Interviewer: The target is an acyl carrier protein from Nocardia: MSIVRDLLAEITRMPDFVSEVNSSENLVFAGVNSGDLIRLIAEIEKRYRTAIPADRVETLATISDFEALIVSLEKGHDSQCG

The starting nanobody, numbered sequentially along its chain, is: QVQLQESGGGLVQPGGSLRLSCAASGSISSDNIVGWYRQVPGKERELVATIFTDGDTIFADSARGRFTISRGNAKNTVYLQMNNLKPEDTAVYYCWSLGPRGNMKMTWGQGTQVTVSS

The predicted pose of the binder on its target:
């Protein structure tokens, strides 16, 4: 299970639902509260010690979107190393 | 169509307090999530505080224990109370709101400057 699904399962308290939702499915339309997505963003910011740009936040709708965000943060985090 | 206007920014000494206000030019229902971002020049905007529709709140680690967020008795206003301010809190503070349905498209205010300096 991806880190995105792990965090979302914890935030929503619905691990079975989160494990079954399709990675390309719009999370709000699937039943995830937009507030839970805000909480997910905040948890990612804490974990990666970064600030996610507001215009990027507005594009996050699916698990795949959040996974791509994390990949981009990991690249940026590595470039800070040194 | 809702428009947001921030106020309450200004110059304050370290250790001081400020109360920011976010007022809608139209209606904001209690169905909206409301929060604050801040922008330090040359850095990305960061999420500072959020108040959810059920009254729950979250804060950035840098703000935890020093800031509070609340809804005003007037249904169109949200407040950010900032205590024990530090020079690192210097930024433009933006109010934002998000409806509970649809996508993650936020409505933004124009920003208010907070400067913490001795």
């Amino acid at each position: 299970m991806s880190i995105v699904r792990d965090l979302l399962a914890e935030i929503t308290r619905m691990p079975d639902f989160v494990s079954e939702v399709n990675s390309s499915e719009n999370l709000v339309f699937a039943g995830v509260n937009s507030g839970d997505l805000i909480r997910l963003i905040a948890e990612i910011e804490k974990r990666y010690r970064t600030a996610i740009p507001a215009d990027r936040v507005e594009t996050l709708a699916t698990i795949s979107d959040f996974e791509a965000l994390i990949v981009s943060l990991e690249k940026g985090h590595d470039s800070q190393c040194g | 169509q809702v428009q947001l206007q921030e106020s309450g920014g200004g110059l304050v000494q370290p250790g001081g307090s400020l109360r920011l206000s976010c007022a809608a030019s139209g209606s904001i229902s209690s169905d909206n999530i409301v929060g604050w971002y801040r922008q330090v020049p040359g850095k990305e905007r960061e999420l500072v505080a959020t108040i959810f529709t059920d009254g729950d709140t979250i804060f950035a680690d840098s703000a935890r224990g020093r800031f509070t967020i609340s809804r005003g008795n007037a249904k169109n206003t949200v407040y950010l109370q900032m205590n024990n301010l530090k020079p690192e809190d210097t930024a433009v503070y933006y109010c934002w709101s998000l409806g509970p349905r649809g996508n993650m498209k936020m409505t933004w205010g124009q920003g208010t400057q907070v400067t913490v300096s001795s």

Designer: All structures and binding outcomes here are computed, not measured.

Interviewer: The first mutant pairs T50M in the binder's CDR2 with W96F in CDR3. T50 grazes the target's I38, and W96 rests against it. If the starting design acquires both, which way would predicted binding move?

Designer: Downward, most likely. The model cannot place this mutant reliably. The smaller ring may cover I38 less well, or methionine may crowd it. The starting design remains the incumbent.

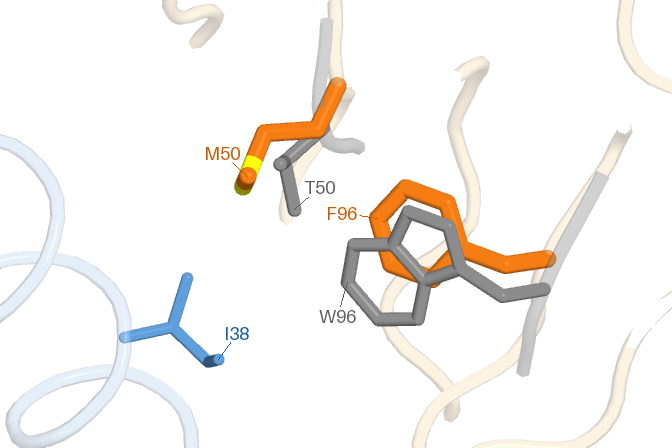
T50M and W96F beside the target's I38, with old side chains gray, new ones orange and target residues blue. These views use one predicted model apiece and draw its polar contacts as dashes; the text counts only contacts that most of the models share.

Interviewer: Next come I58E, M104L and M106A. The binder's I58, in CDR2, brushes the target's I38, R39 and A42. In CDR3, M104 lies against the target's S34, L37, I38 and E58, while M106 hydrogen-bonds to E58 through the backbone. Do these strengthen predicted binding?

Designer: No, predicted binding gets weaker, and the pose is uncertain. Adding a charge and trimming a side chain could each hurt on this largely nonpolar surface.

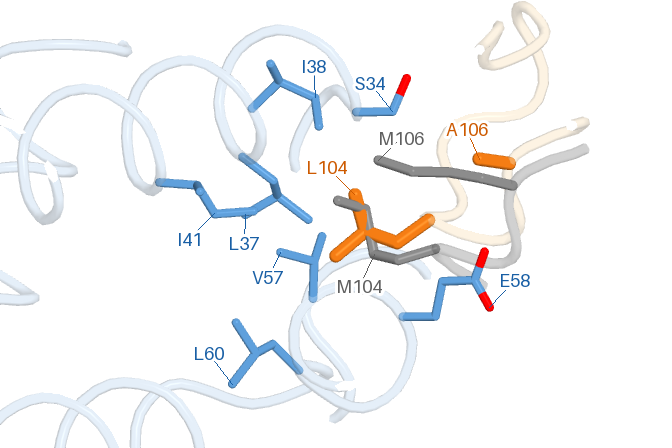
M104L and M106A near the target's S34, L37, I38 and E58.

Interviewer: Tell me plainly whether D56Y, F59D and M104A help or harm. In CDR2, D56 forms a salt bridge with the target's R39, and F59 has no steady contact. M104 covers the target's L37 and I38.

Designer: They are predicted to harm binding greatly, leaving no dependable pose. Tyrosine cannot make that salt bridge and alanine offers little nonpolar surface, so either loss could matter.

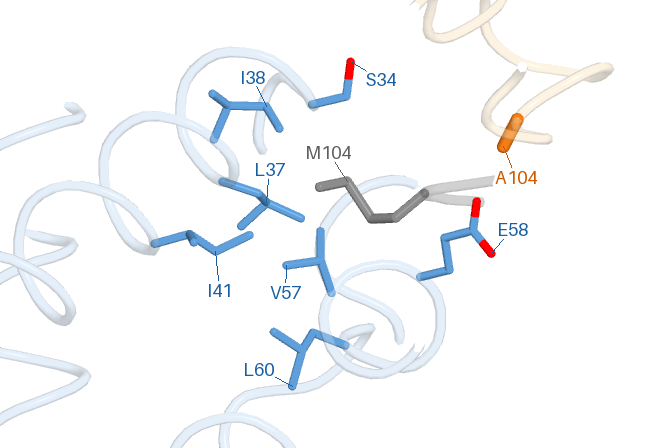
M104A, laid onto the earlier design's pose, near the target's L37, I38 and E58.

Interviewer: How do I33N, M104L and M106F look? I33, in CDR1, skims the target's S34 and G35. M104 still covers the L37 patch, and M106 has its backbone bond to E58.

Designer: Promising: predicted binding improves, and this becomes the incumbent. F106 keeps the bond and adds contact with the target's I38, V57 and E58, while L104 meets L37, I38 and V57. The binder's N33 touches only lightly, and its N103 gains a hydrogen bond to the target's N26. The ring plausibly fills out a hydrophobic patch, though no mutation can take sole credit.

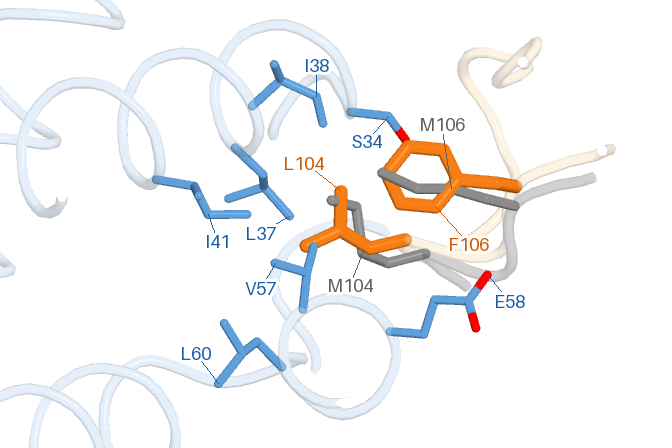
M104L and M106F near the target's L37, I38, V57 and E58.

Interviewer: True or false: N33K, G102K and N103S would favor binding. The binder's N33 skims the target's N33, S34 and G35. In CDR3, G102 grazes the target's V28 and S34, and N103 bonds to N26.

Designer: False; they are predicted to disfavor it strongly, with no trustworthy pose. Two long, charged lysines may be hard to accommodate so close to the target.

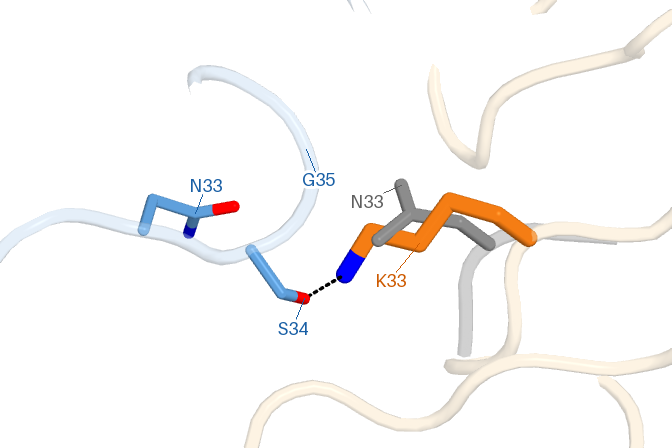
The binder's N33K beside the target's N33, S34 and G35.

Interviewer: F106 contacts the target's I38, V57 and E58. If the incumbent acquires F106E alone, where would predicted binding go?

Designer: Sharply downward, most likely, and the pose becomes unreliable. Glutamate would replace a hydrophobic ring with a negative charge beside the target's acidic E58, probably costing packing and adding repulsion.

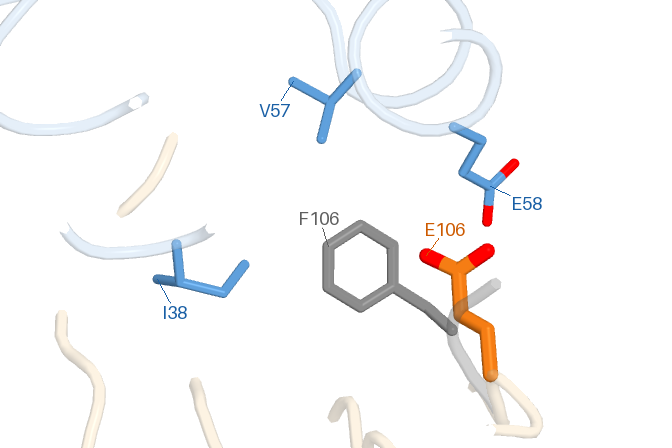
F106E, laid onto the earlier design's pose, near the target's I38, V57 and E58.

Interviewer: In CDR3, L98 sits against the target's S34 and I38, and G99 makes a backbone hydrogen bond to S34. Do L98W and G99N strengthen predicted binding?

Designer: No, predicted binding gets much weaker, and no convincing arrangement emerges. Tryptophan may be too bulky for leucine's place, though asparagine could also disturb the loop.

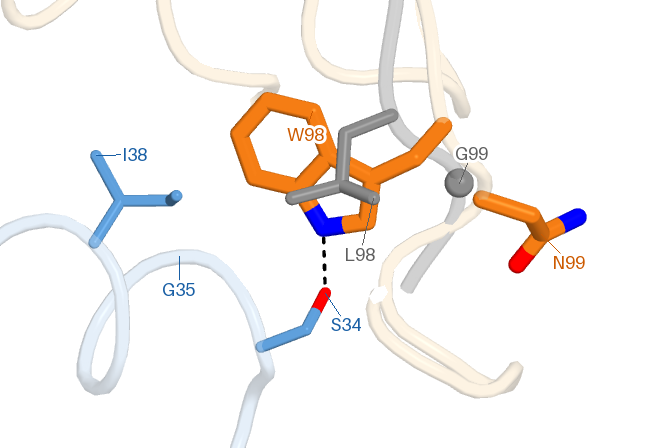
L98W and G99N near the target's S34, G35 and I38.

Interviewer: Does L98W help or harm alongside P100Y and L104P? L98 meets the target's S34 and I38, P100 bonds to S34 through the backbone, and L104 contacts L37, I38 and V57.

Designer: The set harms predicted binding badly, and the placement is uncertain. Removing one proline and adding another could reshape CDR3, on top of tryptophan's bulk.

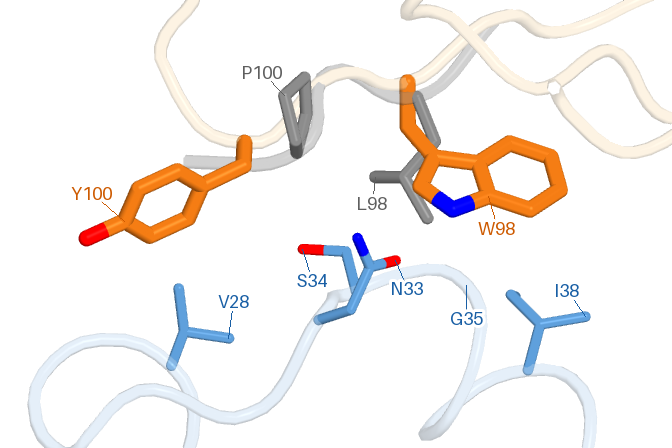
P100Y and L98W, laid onto the earlier design's pose, near the target's V28, S34 and I38.

Interviewer: How do L98M and F106S look? Both original residues touch the target's I38, with L98 also reaching S34, and F106 reaching V57 and E58.

Designer: Very poor; predicted binding deteriorates steeply, without a settled pose. I suspect the lost ring, since alanine and glutamate at 106 also appear in weaker mutants, but L98M may contribute.

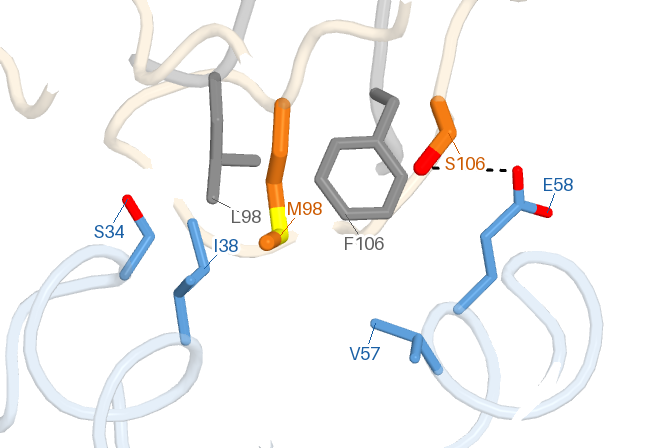
F106S and L98M near the target's S34, I38, V57 and E58.

Interviewer: True or false: G99P, at the glycine whose backbone bonds to the target's S34, would favor binding.

Designer: True, by prediction, and it becomes the incumbent. P99 keeps that bond and adds no contact. Proline restricts the backbone, so it may hold CDR3 in a shape that suits the target.

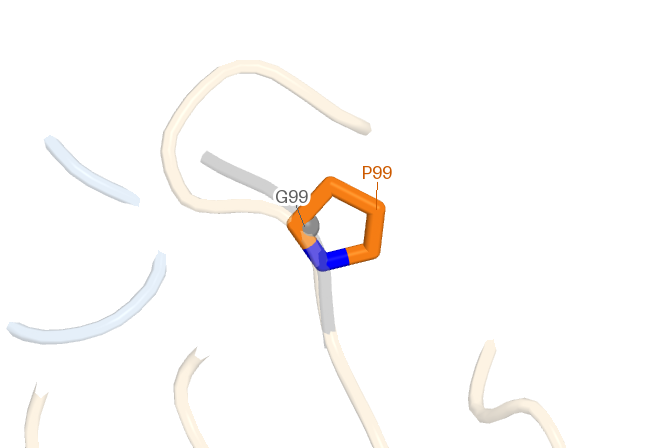
G99P, with no target residue close enough to be drawn.

Interviewer: Suppose the incumbent acquires D56E, R101Q and G102P. D56 pairs with the target's R39. In CDR3, R101 brushes the target's V28, and G102 brushes V28 and S34. Which way would predicted binding move?

Designer: Downward, most likely. E56 retains the salt bridge, Q101 touches lightly, and P102 gains contact with V28 and a backbone bond to N26. But P99 and P100 lose their bonds to S34, suggesting that the loop shifts off a more valuable anchor.

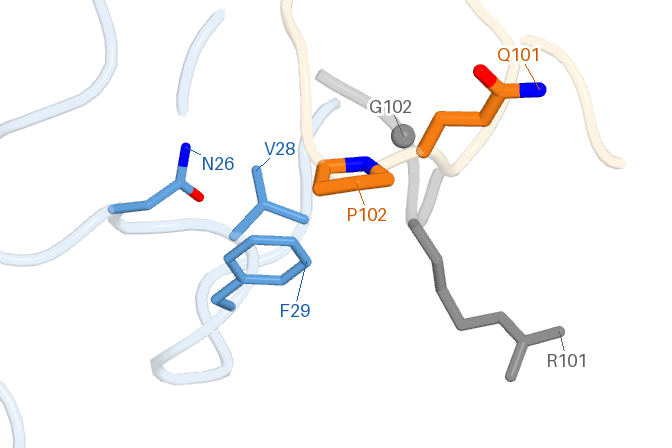
G102P and R101Q near the target's N26, V28 and F29.

Interviewer: Do I58L and G102S strengthen predicted binding? The binder's I58 only skims the target's I38, R39 and A42, as G102 does V28 and S34.

Designer: Yes, predicted binding strengthens, giving a new incumbent. L58 settles against R39 and A42, while S102 keeps the same light contacts. Leucine's different branching may fit that helix better, although serine's share is unknown.

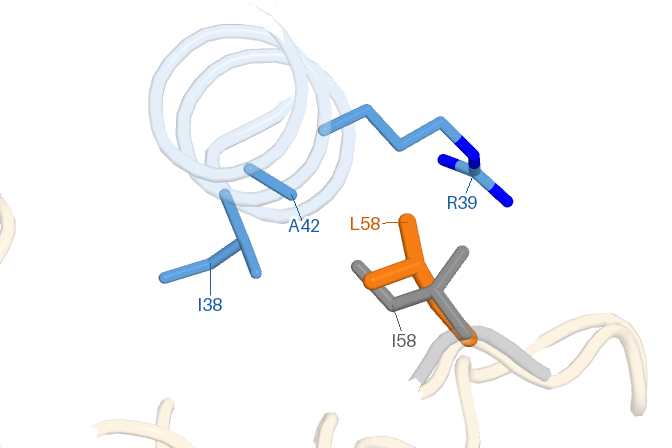
I58L beside the target's I38, R39 and A42.

Interviewer: Tell me whether N103P and K105R, both in CDR3, help or harm. N103 hydrogen-bonds to the target's N26, and K105 grazes its E58.

Designer: Neither, really, in the prediction, so the incumbent stays. P103 trades the bond for contact with the target's F29, and R105 still only grazes E58. The binder's N33 also loses a hydrogen bond to the target's S34.

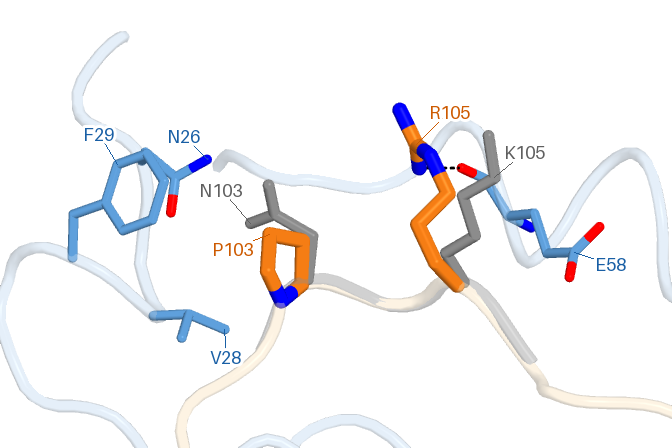
N103P and K105R near the target's N26, F29 and E58.

Interviewer: How does N103P look alone, replacing the asparagine that bonds to the target's N26?

Designer: Unremarkable, with predicted binding about unchanged, so it is not kept. The same two bonds go, and proline's nonpolar contact with F29 may offset them. K105R evidently makes little difference.

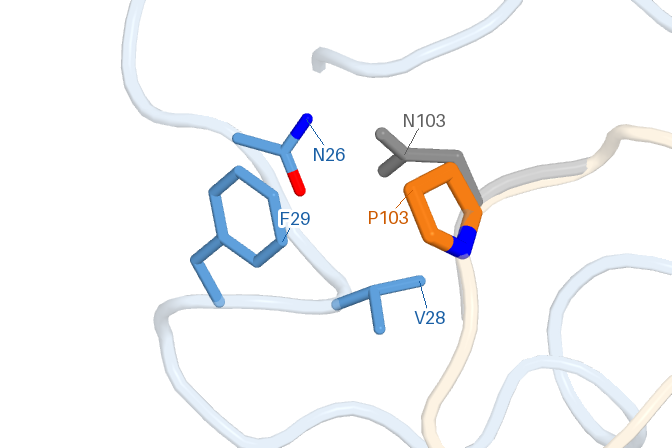
N103P near the target's N26, V28 and F29.

Interviewer: True or false: P99T and P100F would favor binding. Both prolines make backbone hydrogen bonds to the target's S34.

Designer: False; they are predicted to disfavor it. The bonds survive, F100 meets the target's N33, and W96 gains contact with I38. The contacts don't explain the decline, but losing two prolines may loosen the loop.

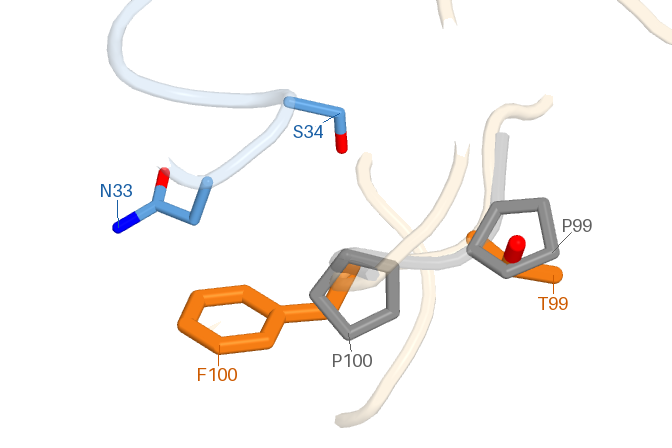
P100F and P99T near the target's N33 and S34.

Interviewer: L104 now rests on the target's L37 and I38. With L104R, where would predicted binding go?

Designer: Far downward, most likely. Arginine reaches the target's V28, L37 and E58, but leaves I38 and forms no salt bridge. Its charge is probably costly in this hydrophobic spot.

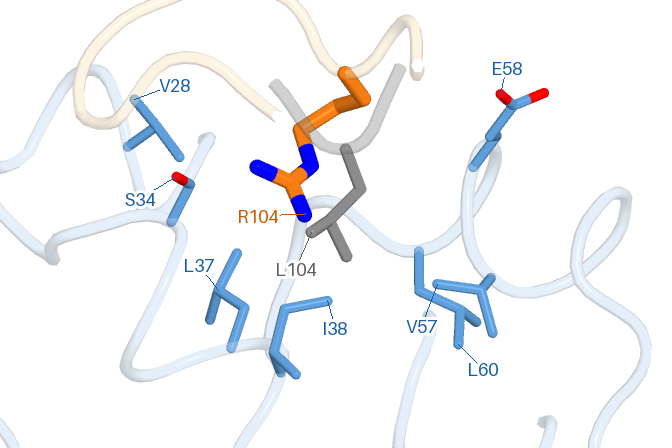
L104R near the target's V28, L37, I38 and E58.

Interviewer: Do F52M and L104T strengthen predicted binding? F52, in CDR2, lies over the target's G35, I38 and R39, and L104 over L37 and I38.

Designer: No, predicted binding weakens. M52 keeps the same partners, the binder's L58 trades A42 for I38, and W96 gains I38. T104 only skims the target's V28, L37, E58 and L60. Threonine seems too short and polar, though losing the ring at 52 may count too.

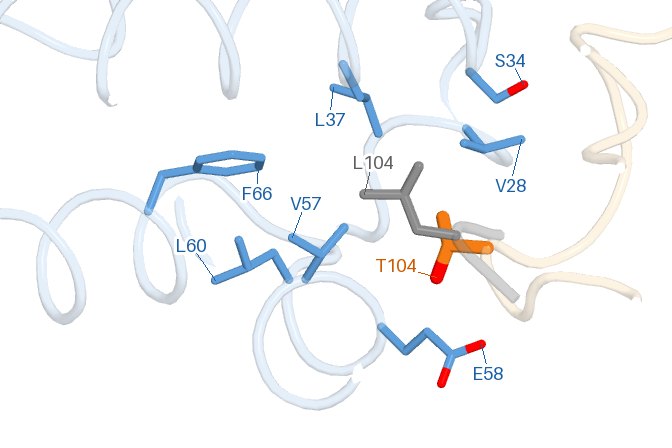
L104T near the target's V28, L37, E58 and L60.

Interviewer: Do V34M and N103P together help or harm? The binder's V34, in CDR1, has no steady target contact, and N103 bonds to the target's N26.

Designer: They help, by prediction, and both are kept. P103 again meets F29, and the binder's N33 loses its bond to the target's S34. Since N103P alone is neutral, V34M seems to make the difference, at least in this pairing. M34 has no steady target contact either, so any effect is presumably indirect.

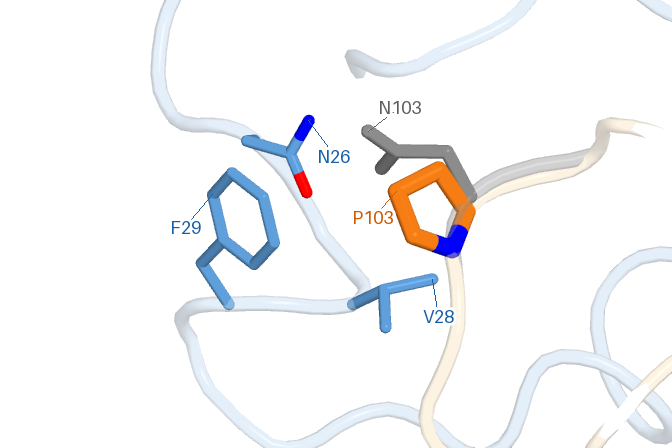
N103P beside the target's N26, V28 and F29.

Interviewer: Which design is best overall?

Designer: That last mutant, predicted to bind far better than the start and with a confidently modelled interface. It carries I33N, V34M, I58L, G99P, G102S, N103P, M104L and M106F: QVQLQESGGGLVQPGGSLRLSCAASGSISSDNNMGWYRQVPGKERELVATIFTDGDTLFADSARGRFTISRGNAKNTVYLQMNNLKPEDTAVYYCWSLPPRSPLKFTWGQGTQVTVSS

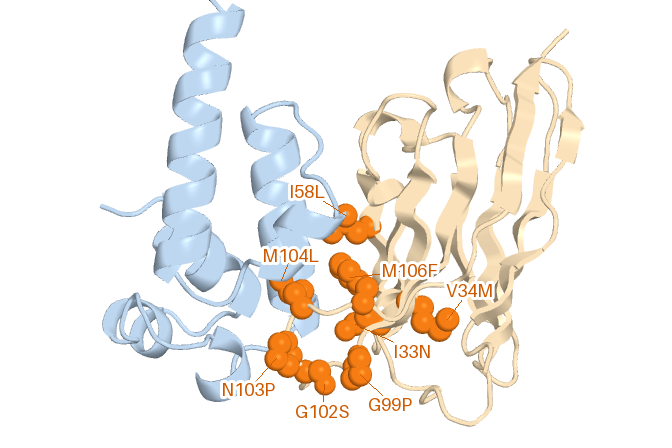
The final complex, with the target pale blue, the binder pale orange and side chains that differ from the start as orange spheres.

Interviewer: What does this target want from a binder?

Designer: The predictions favor hydrophobic cover for the target's L37, I38 and V57, supplied by the binder's W96, L98, L104 and F106. They favor prolines at 99 and 100, with backbone bonds to the target's S34. Around the target's R39, the preferred design has an aromatic ring at 52, an acid at 56 and leucine at 58. The binder's F106 and framework W108 hydrogen-bond to the target's E58, while framework Y37, R45 and W108 surround its A54. Position 103 accepts asparagine or proline, and methionine at 34 appears useful alongside the latter.

The clearest things to avoid are arginine at 104 and glutamate at 106. Evidence from combined mutations also argues against small side chains at those positions, tryptophan at 98, and changes that pull CDR3 away from the target's S34.